The target was human Mucin-6 (MUC6).

Target sequence: GHCSLEGGSFVTTFDARPYRFHGTCTYILLQSPQLPEDGALMAVYDKSGVSHSETSLVAVVYLSRQDKIVISQDEVVTNNGEAKWLPYKTRNITVFRQTSTHLQMATSFGLELVVQLRPIFQAYVTVGPQFRGQTRGLCGNFNGDTTDDFTTSMGIAEGTASLFVDSWRAGNCPAALERETDPCS

Starting binder sequence: GSEELFERAKELIDRAIEAARRGDFEEAKRLLDEAFKLIEEAARRGLDEELIEALRWAAKLVREGIEAGNPKLIRVAKWLLMVVWWEVDRR

Every structure and every effect on binding described here was computed, not measured in an experiment.

Basically, W85->Y + D89->K moved predicted binding nowhere. Both mutations lay in the binder's fourth helix, where one shrank an aromatic ring and the other reversed a charge. Neither the starting design nor this variant could be placed reliably on the target, so there were no contacts to compare. The starting design remained the baseline.

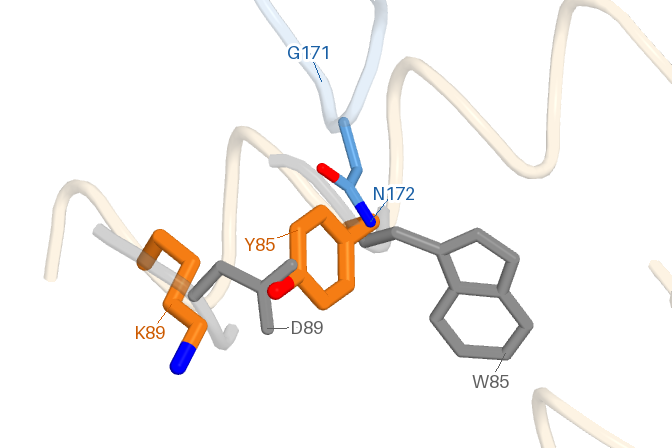
W85->Y + D89->K with target G171 and N172, showing old side chains in gray, new ones in orange and target residues in blue. Each close-up shows one of several predicted models, with close polar atoms joined by dashes; the text counts only contacts that most of the models share.

Bottom line on W79->V + W86->D: predicted binding was as poor as before. The fourth helix traded two large tryptophans for a small hydrophobic residue and an acid. The binder still had no convincing position on the target, and neither mutation was kept.

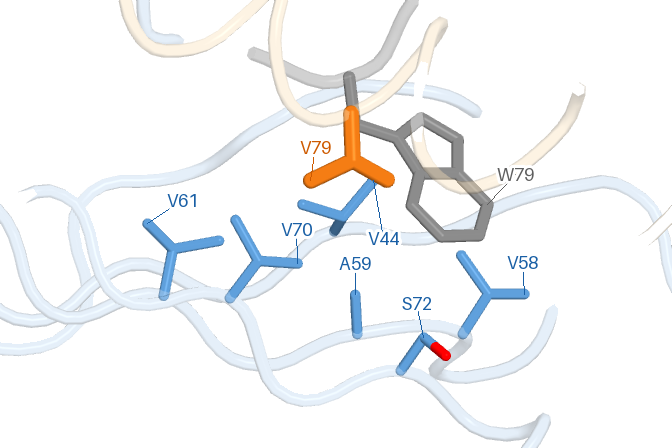
W79->V with target V44, V58, A59, V61, V70 and S72.

With W57->Y + L80->F introduced, the binder's predicted affinity held steady at the same poor level. Position 57 in the third helix took on a smaller ring with a hydroxyl, and position 80 in the fourth became bulkier. How the two proteins met remained uncertain, and the baseline stood.

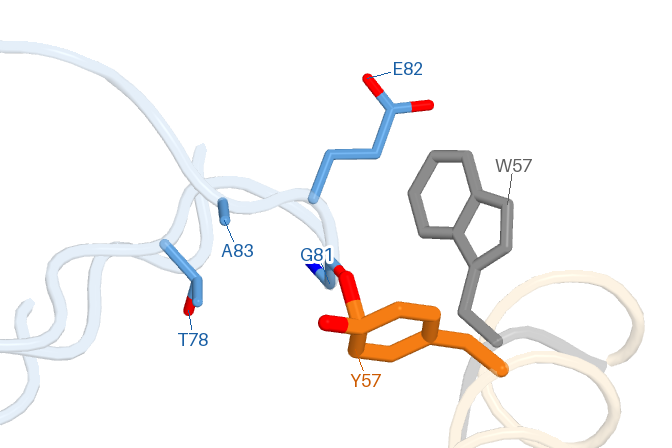
W57->Y with target T78, G81, E82 and A83, the old binder superimposed on the new pose.

Basically, W57->Y + K72->R pushed predicted binding sharply upward. The binder now had a well-defined position against the target's strands and neighboring loops. Its Y57 lay against target K68 and N80 and formed a hydrogen bond with N80, a role suited to a flat ring with a polar tip. Its R72, in the fourth helix, rested on target D74 and V76 and made a hydrogen bond to the D74 backbone. Y57 had brought no gain alongside F80, so perhaps R72 helped here, or F80 had been in the way. Both mutations entered the new baseline.

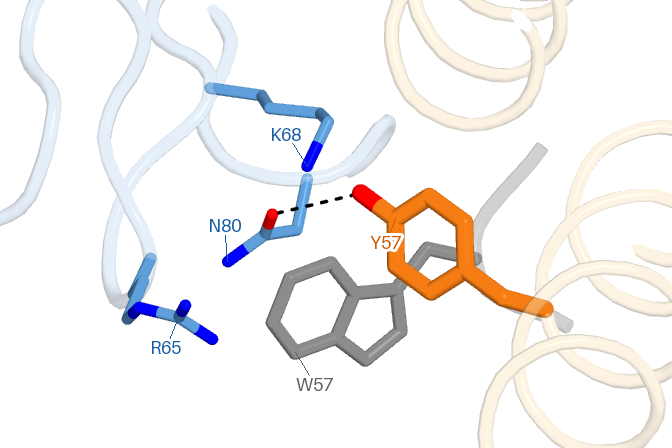
W57->Y with target R65, K68 and N80.

Bottom line on K37->E: modelled binding was essentially unaffected. This position in the second helix had no lasting contact with the target under either charge. Elsewhere, binder W86 picked up target L63, and binder R91 formed a salt bridge with target D38 while approaching the like charge of target R65. These shifts brought no net benefit, and the baseline was unchanged.

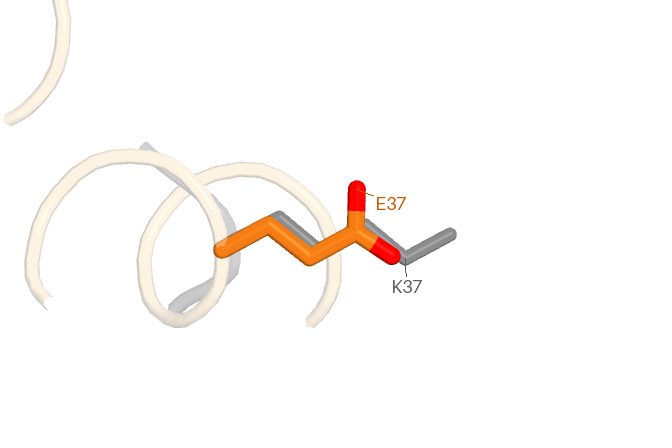
K37->E, with no target residue near enough to draw.

With R72->S + V76->I + W86->Y introduced, predicted affinity fell steeply. In the baseline, these fourth-helix residues all met the target: R72 lay on target D74 and V76, binder V76 on target V70 and T78, and W86 on target I28, M42 and A170. The variant could no longer be placed reliably. Serine may have lacked the reach, isoleucine may have crowded a snug site, or tyrosine may have covered the hydrophobic patch less fully. The three effects could not be separated, and none of the mutations was kept.

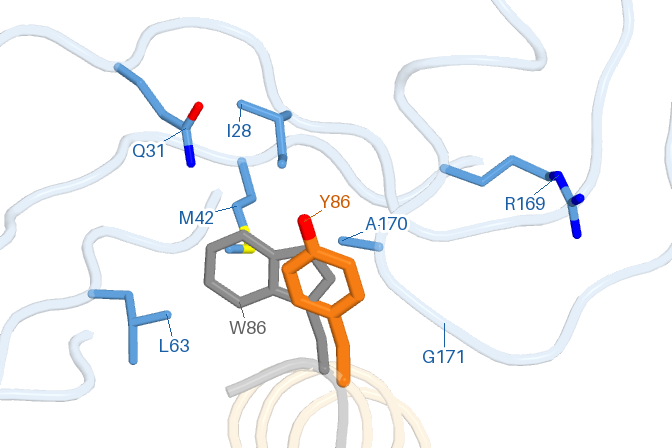
W86->Y with target I28, Q31, M42, L63 and A170.

Basically, G65->A + R72->K pushed computed binding upward. The restored lysine still lay against target D74 and V76 but lacked arginine's backbone hydrogen bond, so that bond appeared dispensable. Binder position 65, in the third helix, made no regular contact with the target before or after. Alanine favors a helix more than glycine does and may have steadied the fold, although it was not tested alone. This variant became the baseline, which now differed from the start by W57->Y + G65->A.

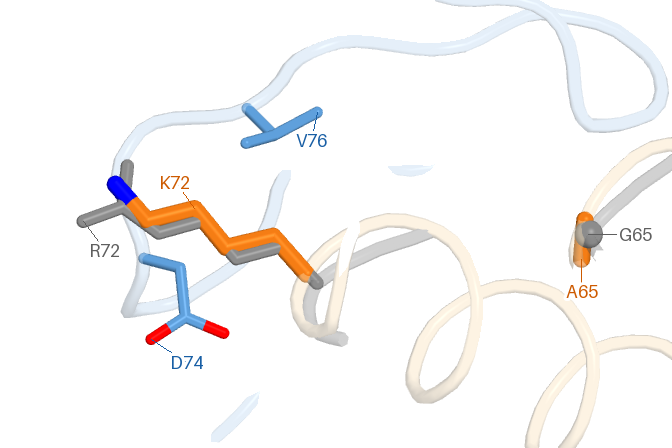
G65->A + R72->K with target D74 and V76.

Bottom line on K37->E + K78->R: predicted binding stayed about the same. Neither position 37 nor position 78, in the fourth helix, engaged the target consistently with its old or new side chain. Binder M82 gained a contact with target C25, while binder W79 lost one with target V70. The variant was set aside.

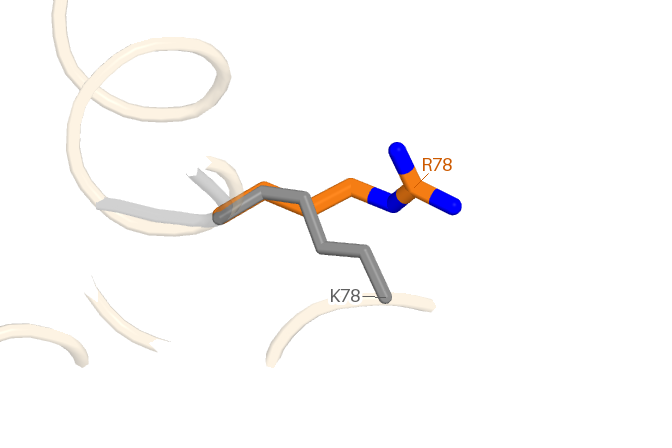
K78->R, with no target residue close enough to show.

With K37->E introduced alone into this baseline, modelled affinity again held steady. As before, neither lysine nor glutamate kept in touch with the target, which suggested that the charge here mattered little. The baseline retained K37.

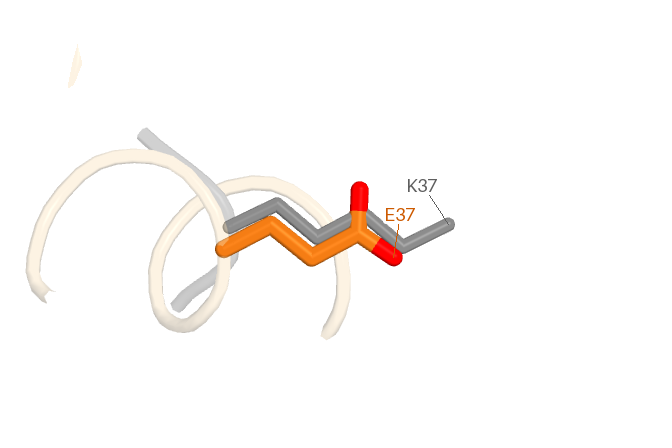
K37->E, with no target residue within drawing range.

Basically, K37->E + A77->V + M82->V nudged predicted binding slightly upward. In the fourth helix, M82 had leaned on target G171 and C173, whereas the shorter valine only grazed target T26 and A170. Binder positions 37 and 77 stayed out of the interface, and binder V84 gained a contact with target K68. Since K37->E had been neutral alone, the two new valines were the likelier cause, perhaps through a small shift in how their helix sat. All three mutations were carried into the baseline.

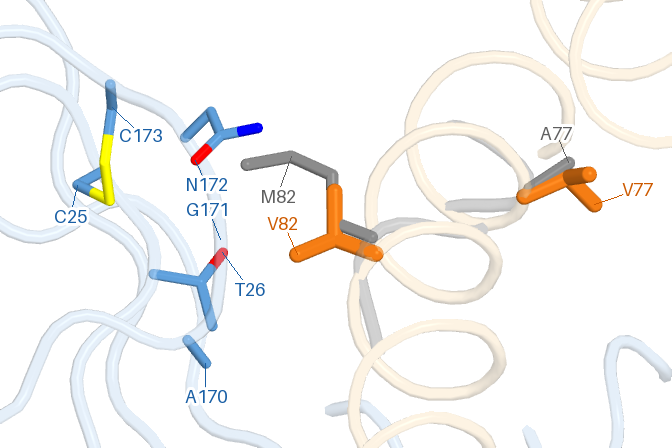
A77->V + M82->V with target C25, T26, A170, G171, N172 and C173.

Bottom line on K78->R: computed binding was all but unchanged. The mutation preserved the positive charge, and arginine found no more of a stable partner on the target than lysine had. The baseline kept K78.

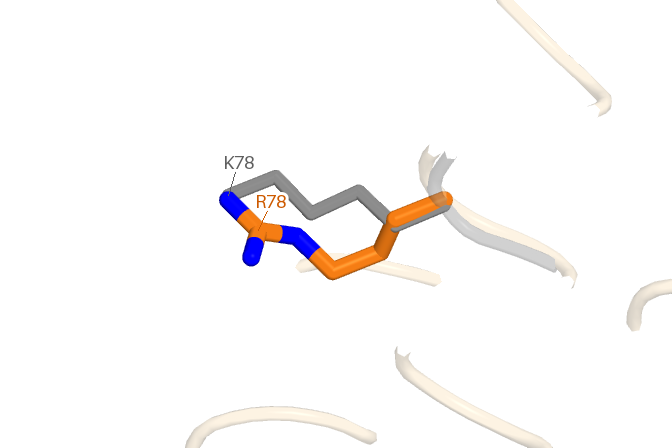
K78->R, with no target residue near enough to appear.

With R90->Q introduced, the expected affinity held roughly steady. R90, at the end of the fourth helix, had only brushed target Q31, and the shorter, neutral glutamine made no persistent contact. Binder V84 also came away from target K68, which suggested that neither contact contributed much. The mutation was not adopted.

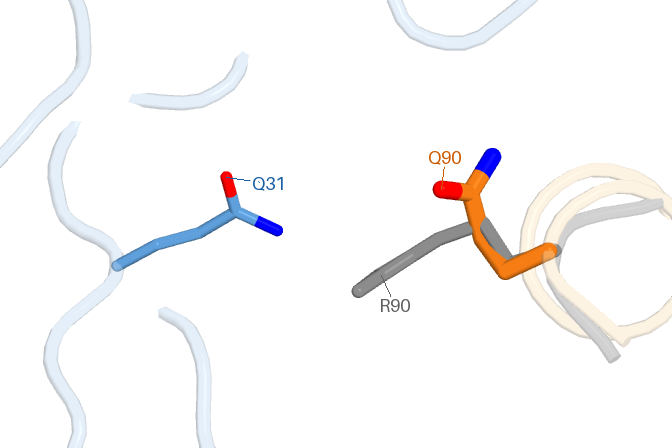
R90->Q with target Q31.

Basically, E37->K + A54->E + K78->R pushed predicted binding slightly downward. Binder positions 37 and 54 had no sustained contact with the target before or after, and R78 only just reached target P174, so the contacts did not explain the dip. Earlier swaps at 37 and 78 had been neutral alone, which pointed tentatively to the new acid at 54 in the third helix. The baseline stayed as it was.

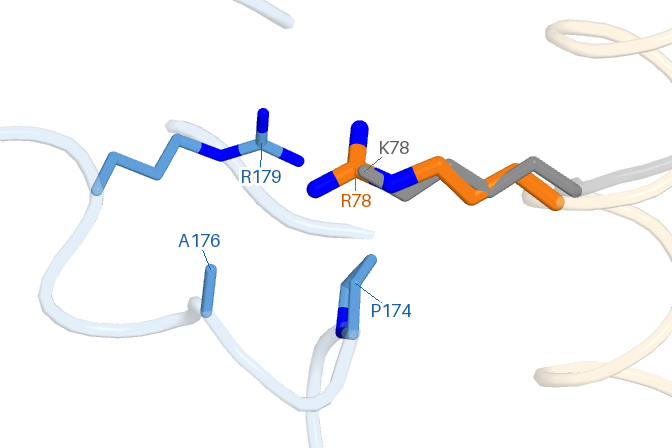
K78->R with target P174, A176 and R179.

Bottom line on W79->I + L80->H + R90->Y: much poorer predicted binding. Binder W79 had spread across target V44, V58, A59 and S72, whereas isoleucine reached only V44 and V70. Binder H80 kept leucine's contacts with target K68 and V70, extended to N80 and G81, and formed hydrogen bonds with T78 and the G81 backbone. Binder Y90 made a hydrogen bond to target Q31, which arginine had merely skimmed.

Meanwhile, binder Y57 lost its packing against target K68 and N80, and its hydrogen bond moved to the N80 backbone. Binder L61 met target G81, and binder E18 came near the like charge of target E178. The new polar contacts apparently could not make up for the disturbed aromatic packing, though no single mutation could be blamed. The variant was dropped.

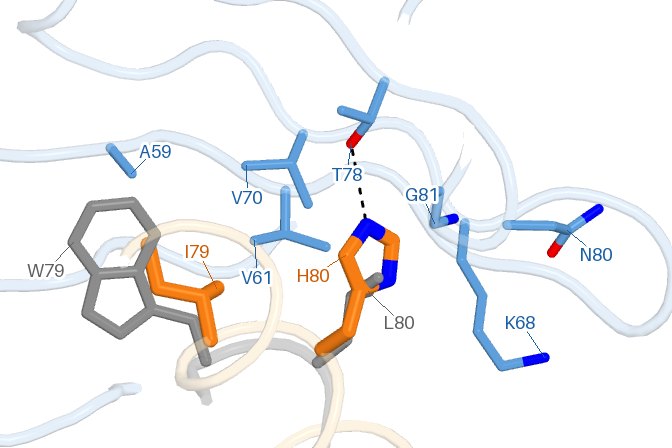
W79->I + L80->H with target A59, V61, K68, V70, T78, N80 and G81.

The best design was therefore the baseline carrying K37->E + W57->Y + G65->A + A77->V + M82->V. It had a confidently modelled interface and was predicted to bind far better than the start.

Final binder sequence: GSEELFERAKELIDRAIEAARRGDFEEAKRLLDEAFELIEEAARRGLDEELIEALRYAAKLVREAIEAGNPKLIRVVKWLLVVVWWEVDRR

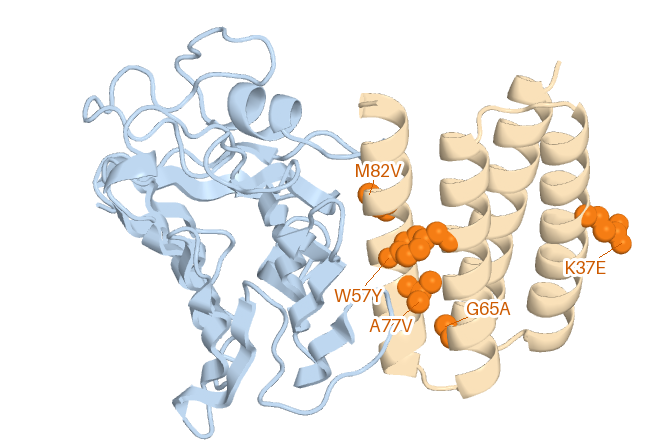
The final complex, with the target in pale blue, the binder in pale orange and the side chains that differ from the start as orange spheres.

Overall, the predictions favored a helix that laid hydrophobic side chains across the target's strands. Large aromatics covered two patches, with binder W79 on target V44, V58, A59 and S72, and binder W86 on target I28, M42, L63 and A170. The binder's aliphatic V76, L80 and V83 filled in around them, together covering target V70, T78, K68, M42 and L63. From the neighboring helix, a tyrosine at 57 combined packing on target K68 and N80 with a hydrogen bond to N80.

Around that core, the favored designs had a long basic side chain at binder position 72, and the best one formed salt bridges from binder R75 to target D74 and from binder E87 to target K68. It also left binder E64 near target E82 and binder R91 near target R65, like-charge pairs whose cost was never tested. Alanine at binder position 65 and valines at 77 and 82 accompanied gains with little or no target contact, while the single mutations at 37, 78 and 90 made little difference. The predictions argued against combinations that shrank binder W79 or W86 while also altering contact residues at 72, 76 or 80, even when new hydrogen bonds came in exchange.